A binder for a helical surface of methionines, alanines and branched aliphatic side chains must cover a nonpolar patch while accommodating the amides and charges around it. This was the problem posed by a tetratrico peptide repeat group 5 domain-containing protein from Ilumatobacter.

The target sequence, possibly a single domain, was: MNVVDTEIAELRSEVERNPNDSFLRCNLAQLLASVGDHQAAMLHLGAAMQHARGPVAAGCVVAAIRIVTDDYARLWQLPAPSPDVALLSA

The starting design was a 91-residue minibinder: MSKKEEKKERKLFLKLIKDELIEVIGKDDEEKKEKIKTFFEGISDPSGETLEYILDALKEVVKEYEKNGLEDDEIYKGLKKIIKLAEKVLD

Predicted complex (target, then binder):
Amino acid sequence: MNVVDTEIAELRSEVERNPNDSFLRCNLAQLLASVGDHQAAMLHLGAAMQHARGPVAAGCVVAAIRIVTDDYARLWQLPAPSPDVALLSA
Amino acid sequence: MSKKEEKKERKLFLKLIKDELIEVIGKDDEEKKEKIKTFFEGISDPSGETLEYILDALKEVVKEYEKNGLEDDEIYKGLKKIIKLAEKVLD
């Protein structure tokens, strides 16, 4: 099992214990996207939006747009979804 | 407004946003359409705060386009249109 697969398994467990924690779901979605599971990533980003606020909500939308457009390098100097960083440049 | 009417209104708002996003971003690509649909399927029980945060998030995305000089981008133009329509519905 590689490092990314281990991290995904750990985040899935954390989301199961904290299903309304939008930050955890956004982080899980980004890892799922990194291994190509875009549909699972989008589902978690949508679920995150139900309870997301402020910077987490913006980060989820940014992550969703990046996954759909596949144009990460050109359009986005945004950080990974995080309450600490997601809207830093806004 | 009753709870039933509020929930129906939220669903209509989300459907408006979904349909416009598909038109702007997913027009040429069934894979993109399915990703957008899946995102909205994840929003299974939206609150009024959910809708407000989505609108605010779209505004932040538009600001990032502007900061990077991408005002000629078709996605940017579409997002600006969606924000204006959503503001009228929420108003």

All structures and outcomes were computed, and none was confirmed by experiment. Each mutant was made from the best design so far, called the template. Residues belong to the binder unless marked as the target's.

The first mutant combined D45E, E60D and Y65F. The Asp45 backbone had hydrogen-bonded to target Gln50, while Glu60 and Tyr65 lay against target Ala58 and Leu75. The mutant was predicted to tie with the template, which was kept. Glu45 preserved the backbone bond, Asp60 made little contact, and Phe65 added target Tyr72; gains and losses apparently balanced.

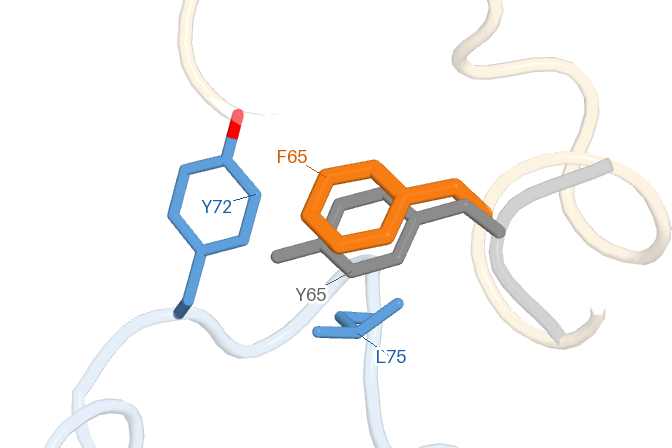
Y65F near target Tyr72 and Leu75, with the old side chain gray, the new orange and target residues blue. Dashes in these pictures mark polar contacts in a single prediction; some don't hold up in repeat predictions, and the text doesn't count them.

Next came E34I, F39Y and D45Q. Phe39 had nestled among target Met42, Leu45, Gly46, Met49 and Ala64, Glu34 grazed target Gln39, and Asp45 bonded to target Gln50. This set was predicted to underperform the template badly. No reliable pose emerged; burying a hydroxyl among nonpolar groups may have contributed.

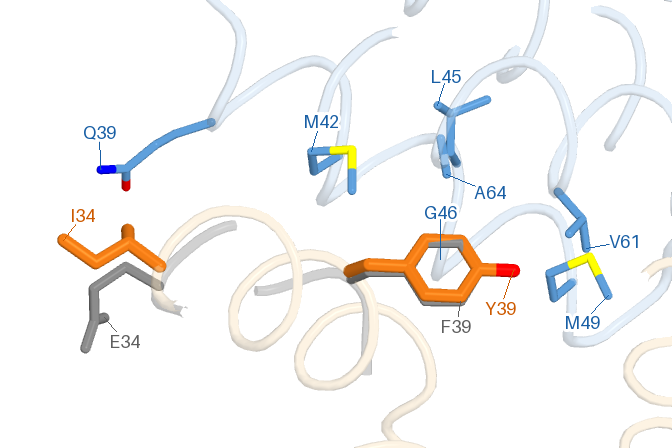
F39Y and E34I with target Gln39, Met42 and Met49.

G42M and P46E replaced a glycine that shared a backbone hydrogen bond with target Ala47 and a proline that brushed target Gln50. The predicted grip loosened greatly. The binder could not be placed with confidence, leaving the cause unclear.

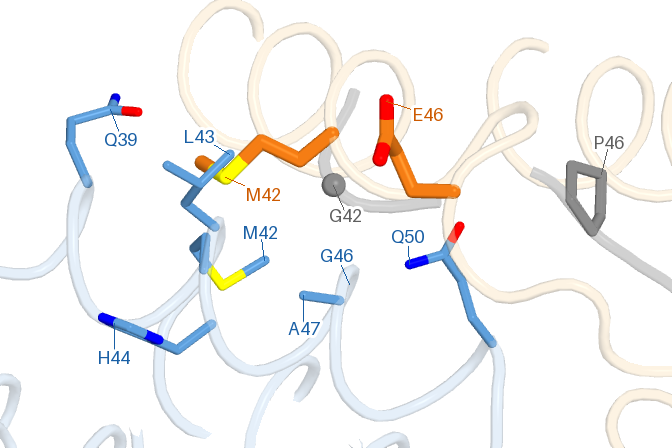
G42M and P46E laid onto the template's pose, near target Gly46, Ala47 and Gln50.

E34D and I43W altered the marginal Glu34 and loop residue Ile43, which had rested on target Gly46 and Met49. Against the template, the pair lost heavily on predicted binding. Asp34 found no steady partner, Trp43 met target Met49 and Val61, and the pose shifted, breaking backbone bonds to target Ala47 and Gln50. The indole was perhaps too bulky.

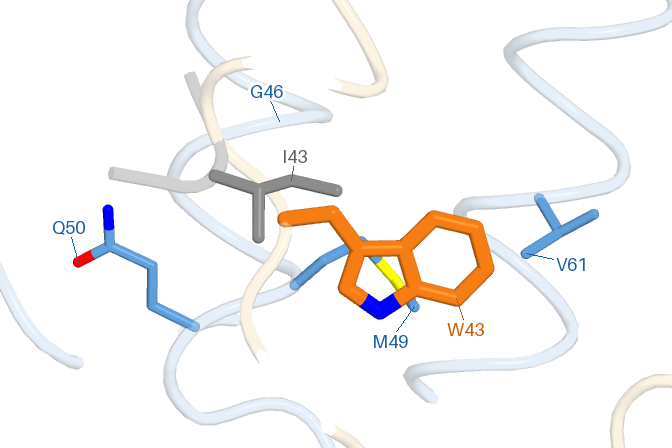
I43W with target Gly46, Met49 and Val61.

G42Y and A57M enlarged Gly42, bonded to target Ala47, and binder Ala57, which had touched target Ala57 and Ala58. The computed standing fell far below the template's. Without a dependable pose, crowding at these close approaches remained only a guess.

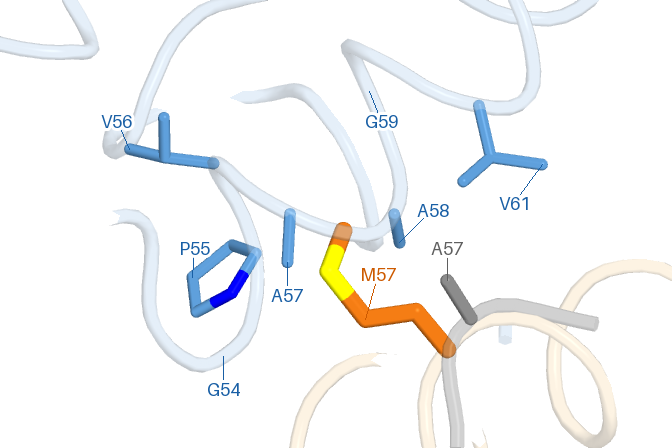
A57M laid onto the template's pose, near target Ala57, Ala58 and Val61.

K35Q and E64D followed. Lys35 had hydrogen-bonded to target His38 and lain along target Met42 and Val68, while Glu64 touched target Leu78. The predicted grip tightened, and this mutant became the template. In a shifted pose, Gln35 packed against target His38, Gln39 and Met42, with a backbone bond to that glutamine. Asp64 contacted target Trp76 and formed a salt bridge with target Arg66. Either mutation could have supplied the gain.

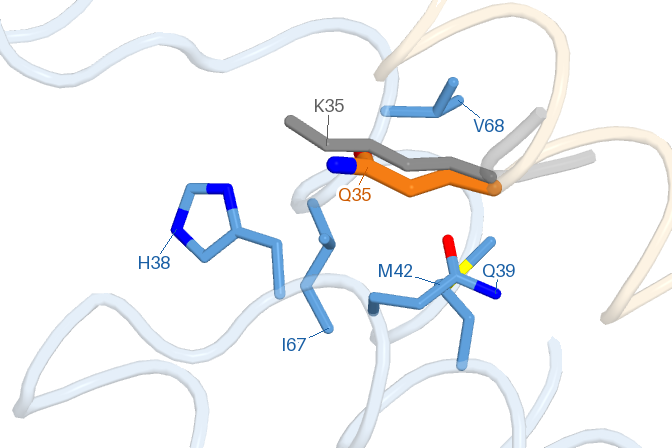
K35Q with target His38, Gln39 and Met42.

K32M and Y65N replaced residues now hydrogen-bonded to the target backbone at Ile67 and Thr69, respectively. The mutant lost to the template on predicted binding. Met32 kept only the packing against target Val68, and Asn65 had no lasting contact, so the missing bonds plausibly explained the decline.

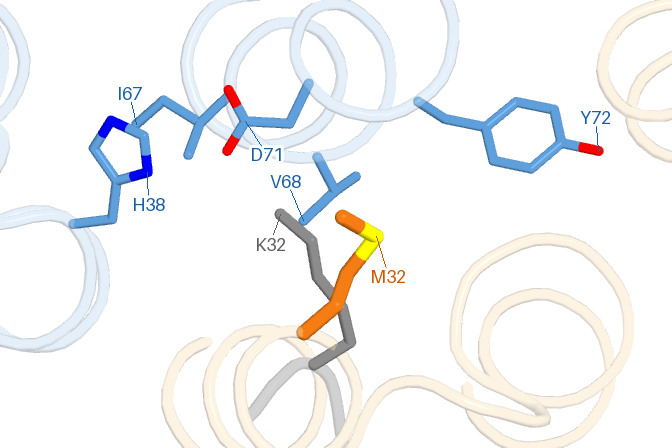
K32M with target Ile67 and Val68.

Y53D was paired with I75T. Tyr53 had bonded to the backbone of target Gly54 and covered target Ala57, Ala58 and Val61; Ile75 had no regular partner. The pair was predicted to underperform the template. Thr75 reached target Thr69, and Asp53 kept the hydrogen bond but surrendered most of the ring's packing, apparently without enough compensation.

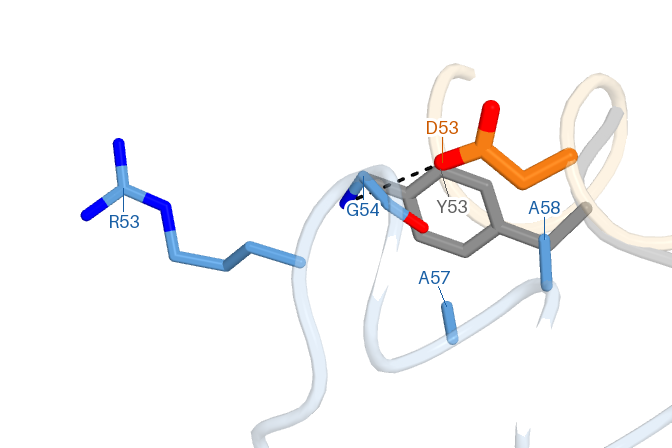
Y53D with target Arg53, Gly54, Ala57 and Ala58.

Another mutant joined I75T to G42Q, at a glycine that now only skimmed target Gly46 and Gln50. The modelled grip neither tightened nor loosened appreciably, and the template stayed. Gln42 settled on target Gly46 and Thr75 bonded to target Arg74, but the pose shifted and Gln35 left target His38 and Gln39, perhaps cancelling the benefit.

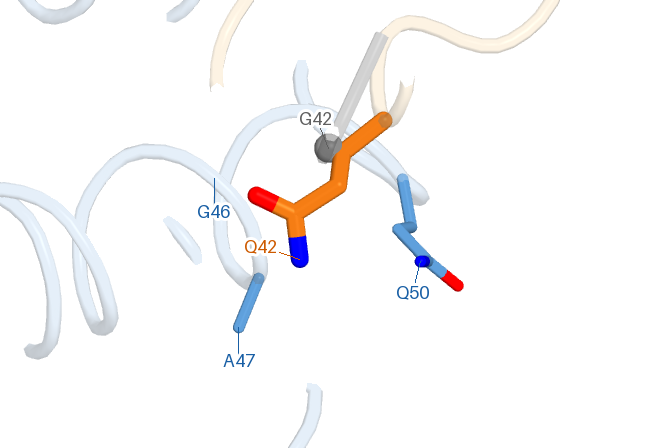
G42Q with target Gly46, Ala47 and Gln50.

K32R, E34M and T50V came together. Lys32 had engaged target Ile67 and Val68, whereas Glu34 and Thr50 scarcely reached target Gln39 and Met49. The mutant lost by a wide margin on predicted binding. Arg32 paired instead with target Asp70, Met34 and Val50 offered little contact, and Gln35 let go of target Gln39. The new salt bridge seemingly could not repay these losses.

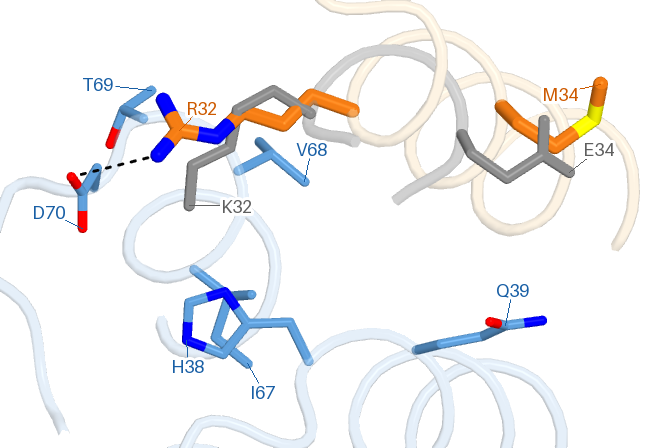
K32R and E34M with target Gln39, Val68 and Asp70.

Y53F, L58Q and D73E changed the tyrosine bonded to target Gly54, a leucine resting on target Ile65, and an unengaged aspartate. This set was computed to underperform the template severely. The pose moved, Phe53 touched target Gly54 and Pro55 without the hydrogen bond, and Gln58 lost contact, although Glu73 paired with target Arg74. Removing the hydroxyl and making a nonpolar contact polar were both plausible causes.

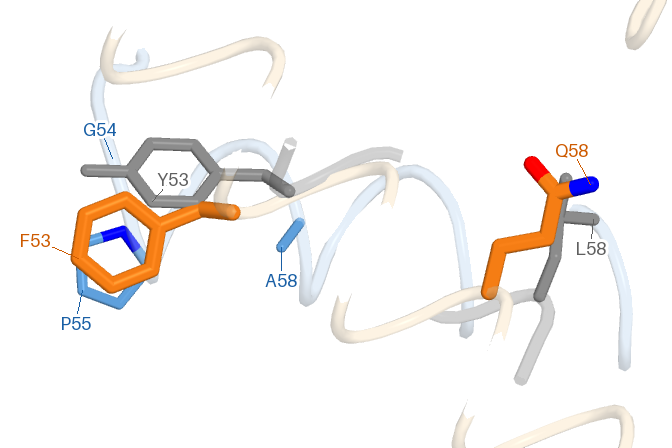
Y53F and L58Q with target Gly54, Pro55 and Ala58.

G42Q and Y53D were then combined with I54F. Gly42 had made only glancing contact, Tyr53 lay over target Gly54, Ala57, Ala58 and Val61, and Ile54 touched that same valine. The predicted grip tightened, making this mutant the template. In the rearranged complex, Gln42 covered target Leu43, Gly46 and Ala47, and Phe54 spanned target Met49 and Val61. Asp53 kept the bond to target Gly54 and gained a salt bridge with target Arg53. The new ring may have replaced the tyrosine's packing, although no mutant isolated its effect.

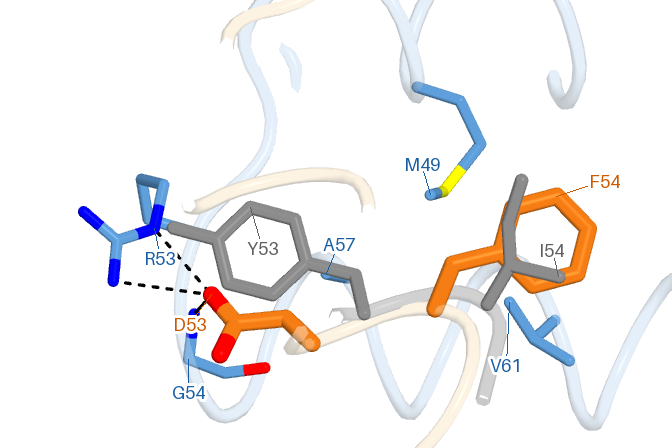
Y53D and I54F with target Met49, Arg53 and Val61.

Q35L, T50L and D64E were tried next. Gln35 had contacted target Gln39 and Met42, Thr50 touched target Met49 and bonded to the backbone of target Ala52, and Asp64 was now unpartnered. The mutant lost to the template on predicted binding. Leu35 added target His38 and Val68, Glu64 brushed target Leu78, and Leu50 packed without hydrogen bonding. Losing that bond and the Asp53 salt bridge probably outweighed the extra packing.

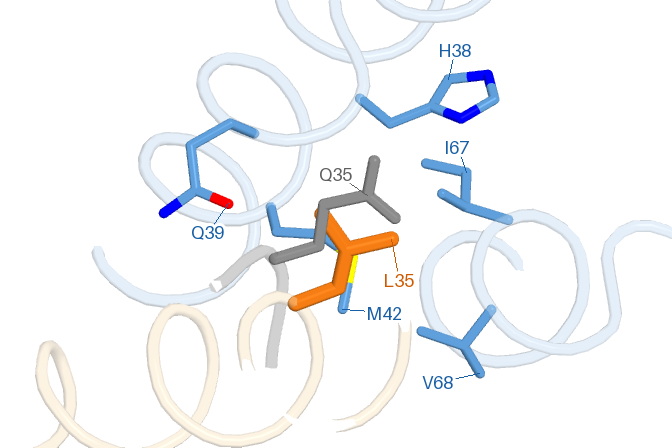
Q35L with target His38, Gln39, Met42 and Val68.

Q35L was also combined with E49K, at a glutamate that had lain against target Arg53. The pair was predicted to underperform the template. Leu35 again broadened its contacts, but Lys49 disengaged, and the Thr50 hydrogen bond and Asp53 salt bridge vanished. Repulsion between lysine and arginine was possible, though the salt bridge had disappeared in both Leu35 mutants.

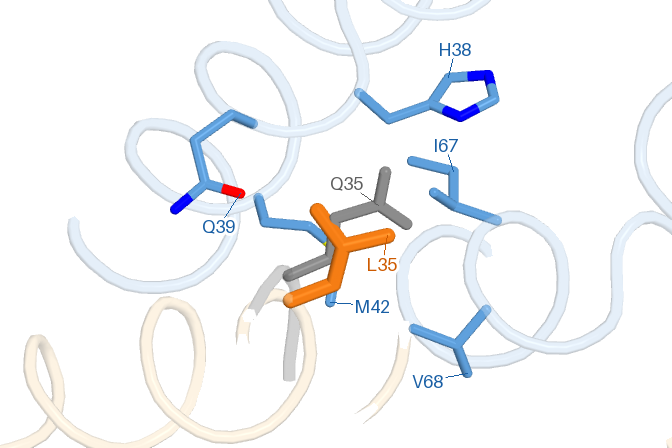
Q35L beside target His38, Met42 and Val68.

Q42G, T50L and D64E removed the glutamine covering target Leu43, Gly46 and Ala47, and again changed the bonded Thr50 and idle Asp64. The modelled grip loosened sharply. Gly42 hardly reached the target, Leu50 touched target Met49, Glu64 met target Trp76, and the Asp53 salt bridge broke. The milder loss when Q35L accompanied T50L and D64E suggested that Gln42 mattered.

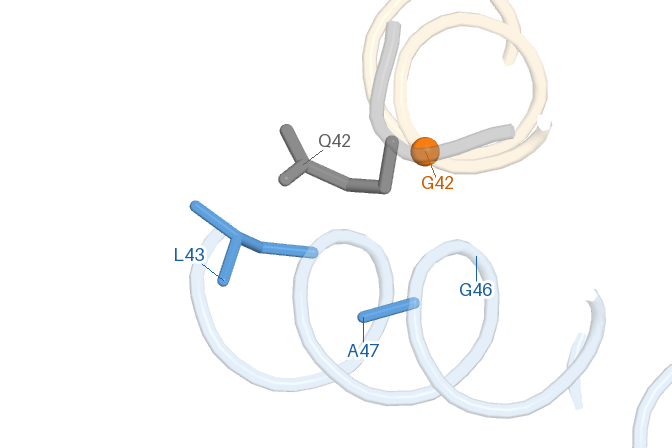
Q42G with target Leu43, Gly46 and Ala47.

F39Y and D53E altered the ring seated between target Met42 and Met49 and the aspartate linked to target Arg53 and Gly54. Against the template, this mutant lost on predicted binding. Tyr39 retained the ring's contacts, but Glu53 merely lay against target Gly54 and Ala57, without either polar link. The longer acid may have misplaced its carboxylate, and the hydroxyl may have added a burial cost.

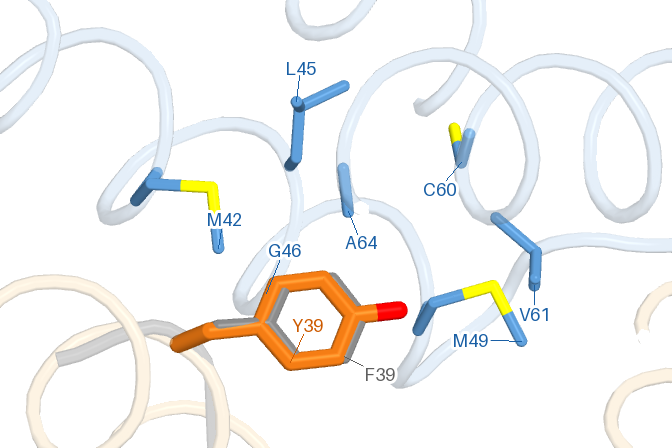
F39Y with target Met42, Leu45, Met49 and Ala64.

The best design overall carried K35Q, G42Q, Y53D, I54F and E64D. Its interface was confidently modelled, and its predicted binding far surpassed that of the start.

Its sequence was: MSKKEEKKERKLFLKLIKDELIEVIGKDDEEKKEQIKTFFEQISDPSGETLEDFLDALKEVVKDYEKNGLEDDEIYKGLKKIIKLAEKVLD

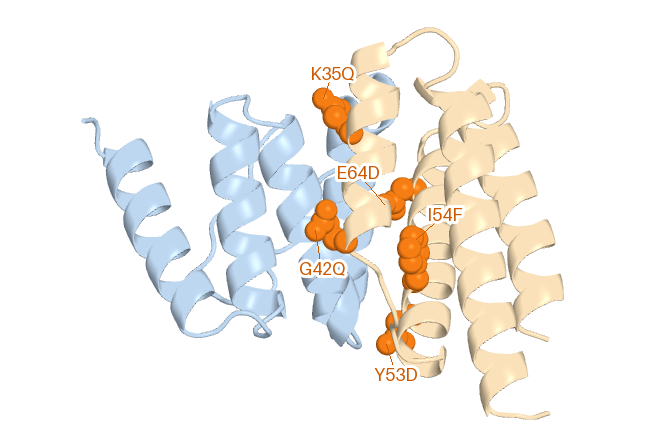
The final complex, with the target pale blue, the binder pale orange and the mutated side chains as orange spheres.

The predictions favored a nonpolar center: Phe39 and Ile43 around target Gly46 and Met49, Phe54, Ala57 and Leu58 around target Val61, and Ile25 and Ile36 on target Val68. Around it they favored well-fitted polar residues. These were glutamines at 35 and 42, Lys32 near target Val68 and Asp70, a loop hydrogen-bonded to target Gln50, Thr50 bonded to the target backbone, and acids at 49 and 53 beside target Arg53. Aspartate at 53 was favored only in company with Gln42 and Phe54.

They disfavored mutants with tyrosine at 39, methionine or tyrosine at 42, greater bulk at 43 or 57, lysine at 49, an aliphatic residue at 35 or 50, or a replacement for Lys32. Because mutations always came in groups, each positional preference remained an inference.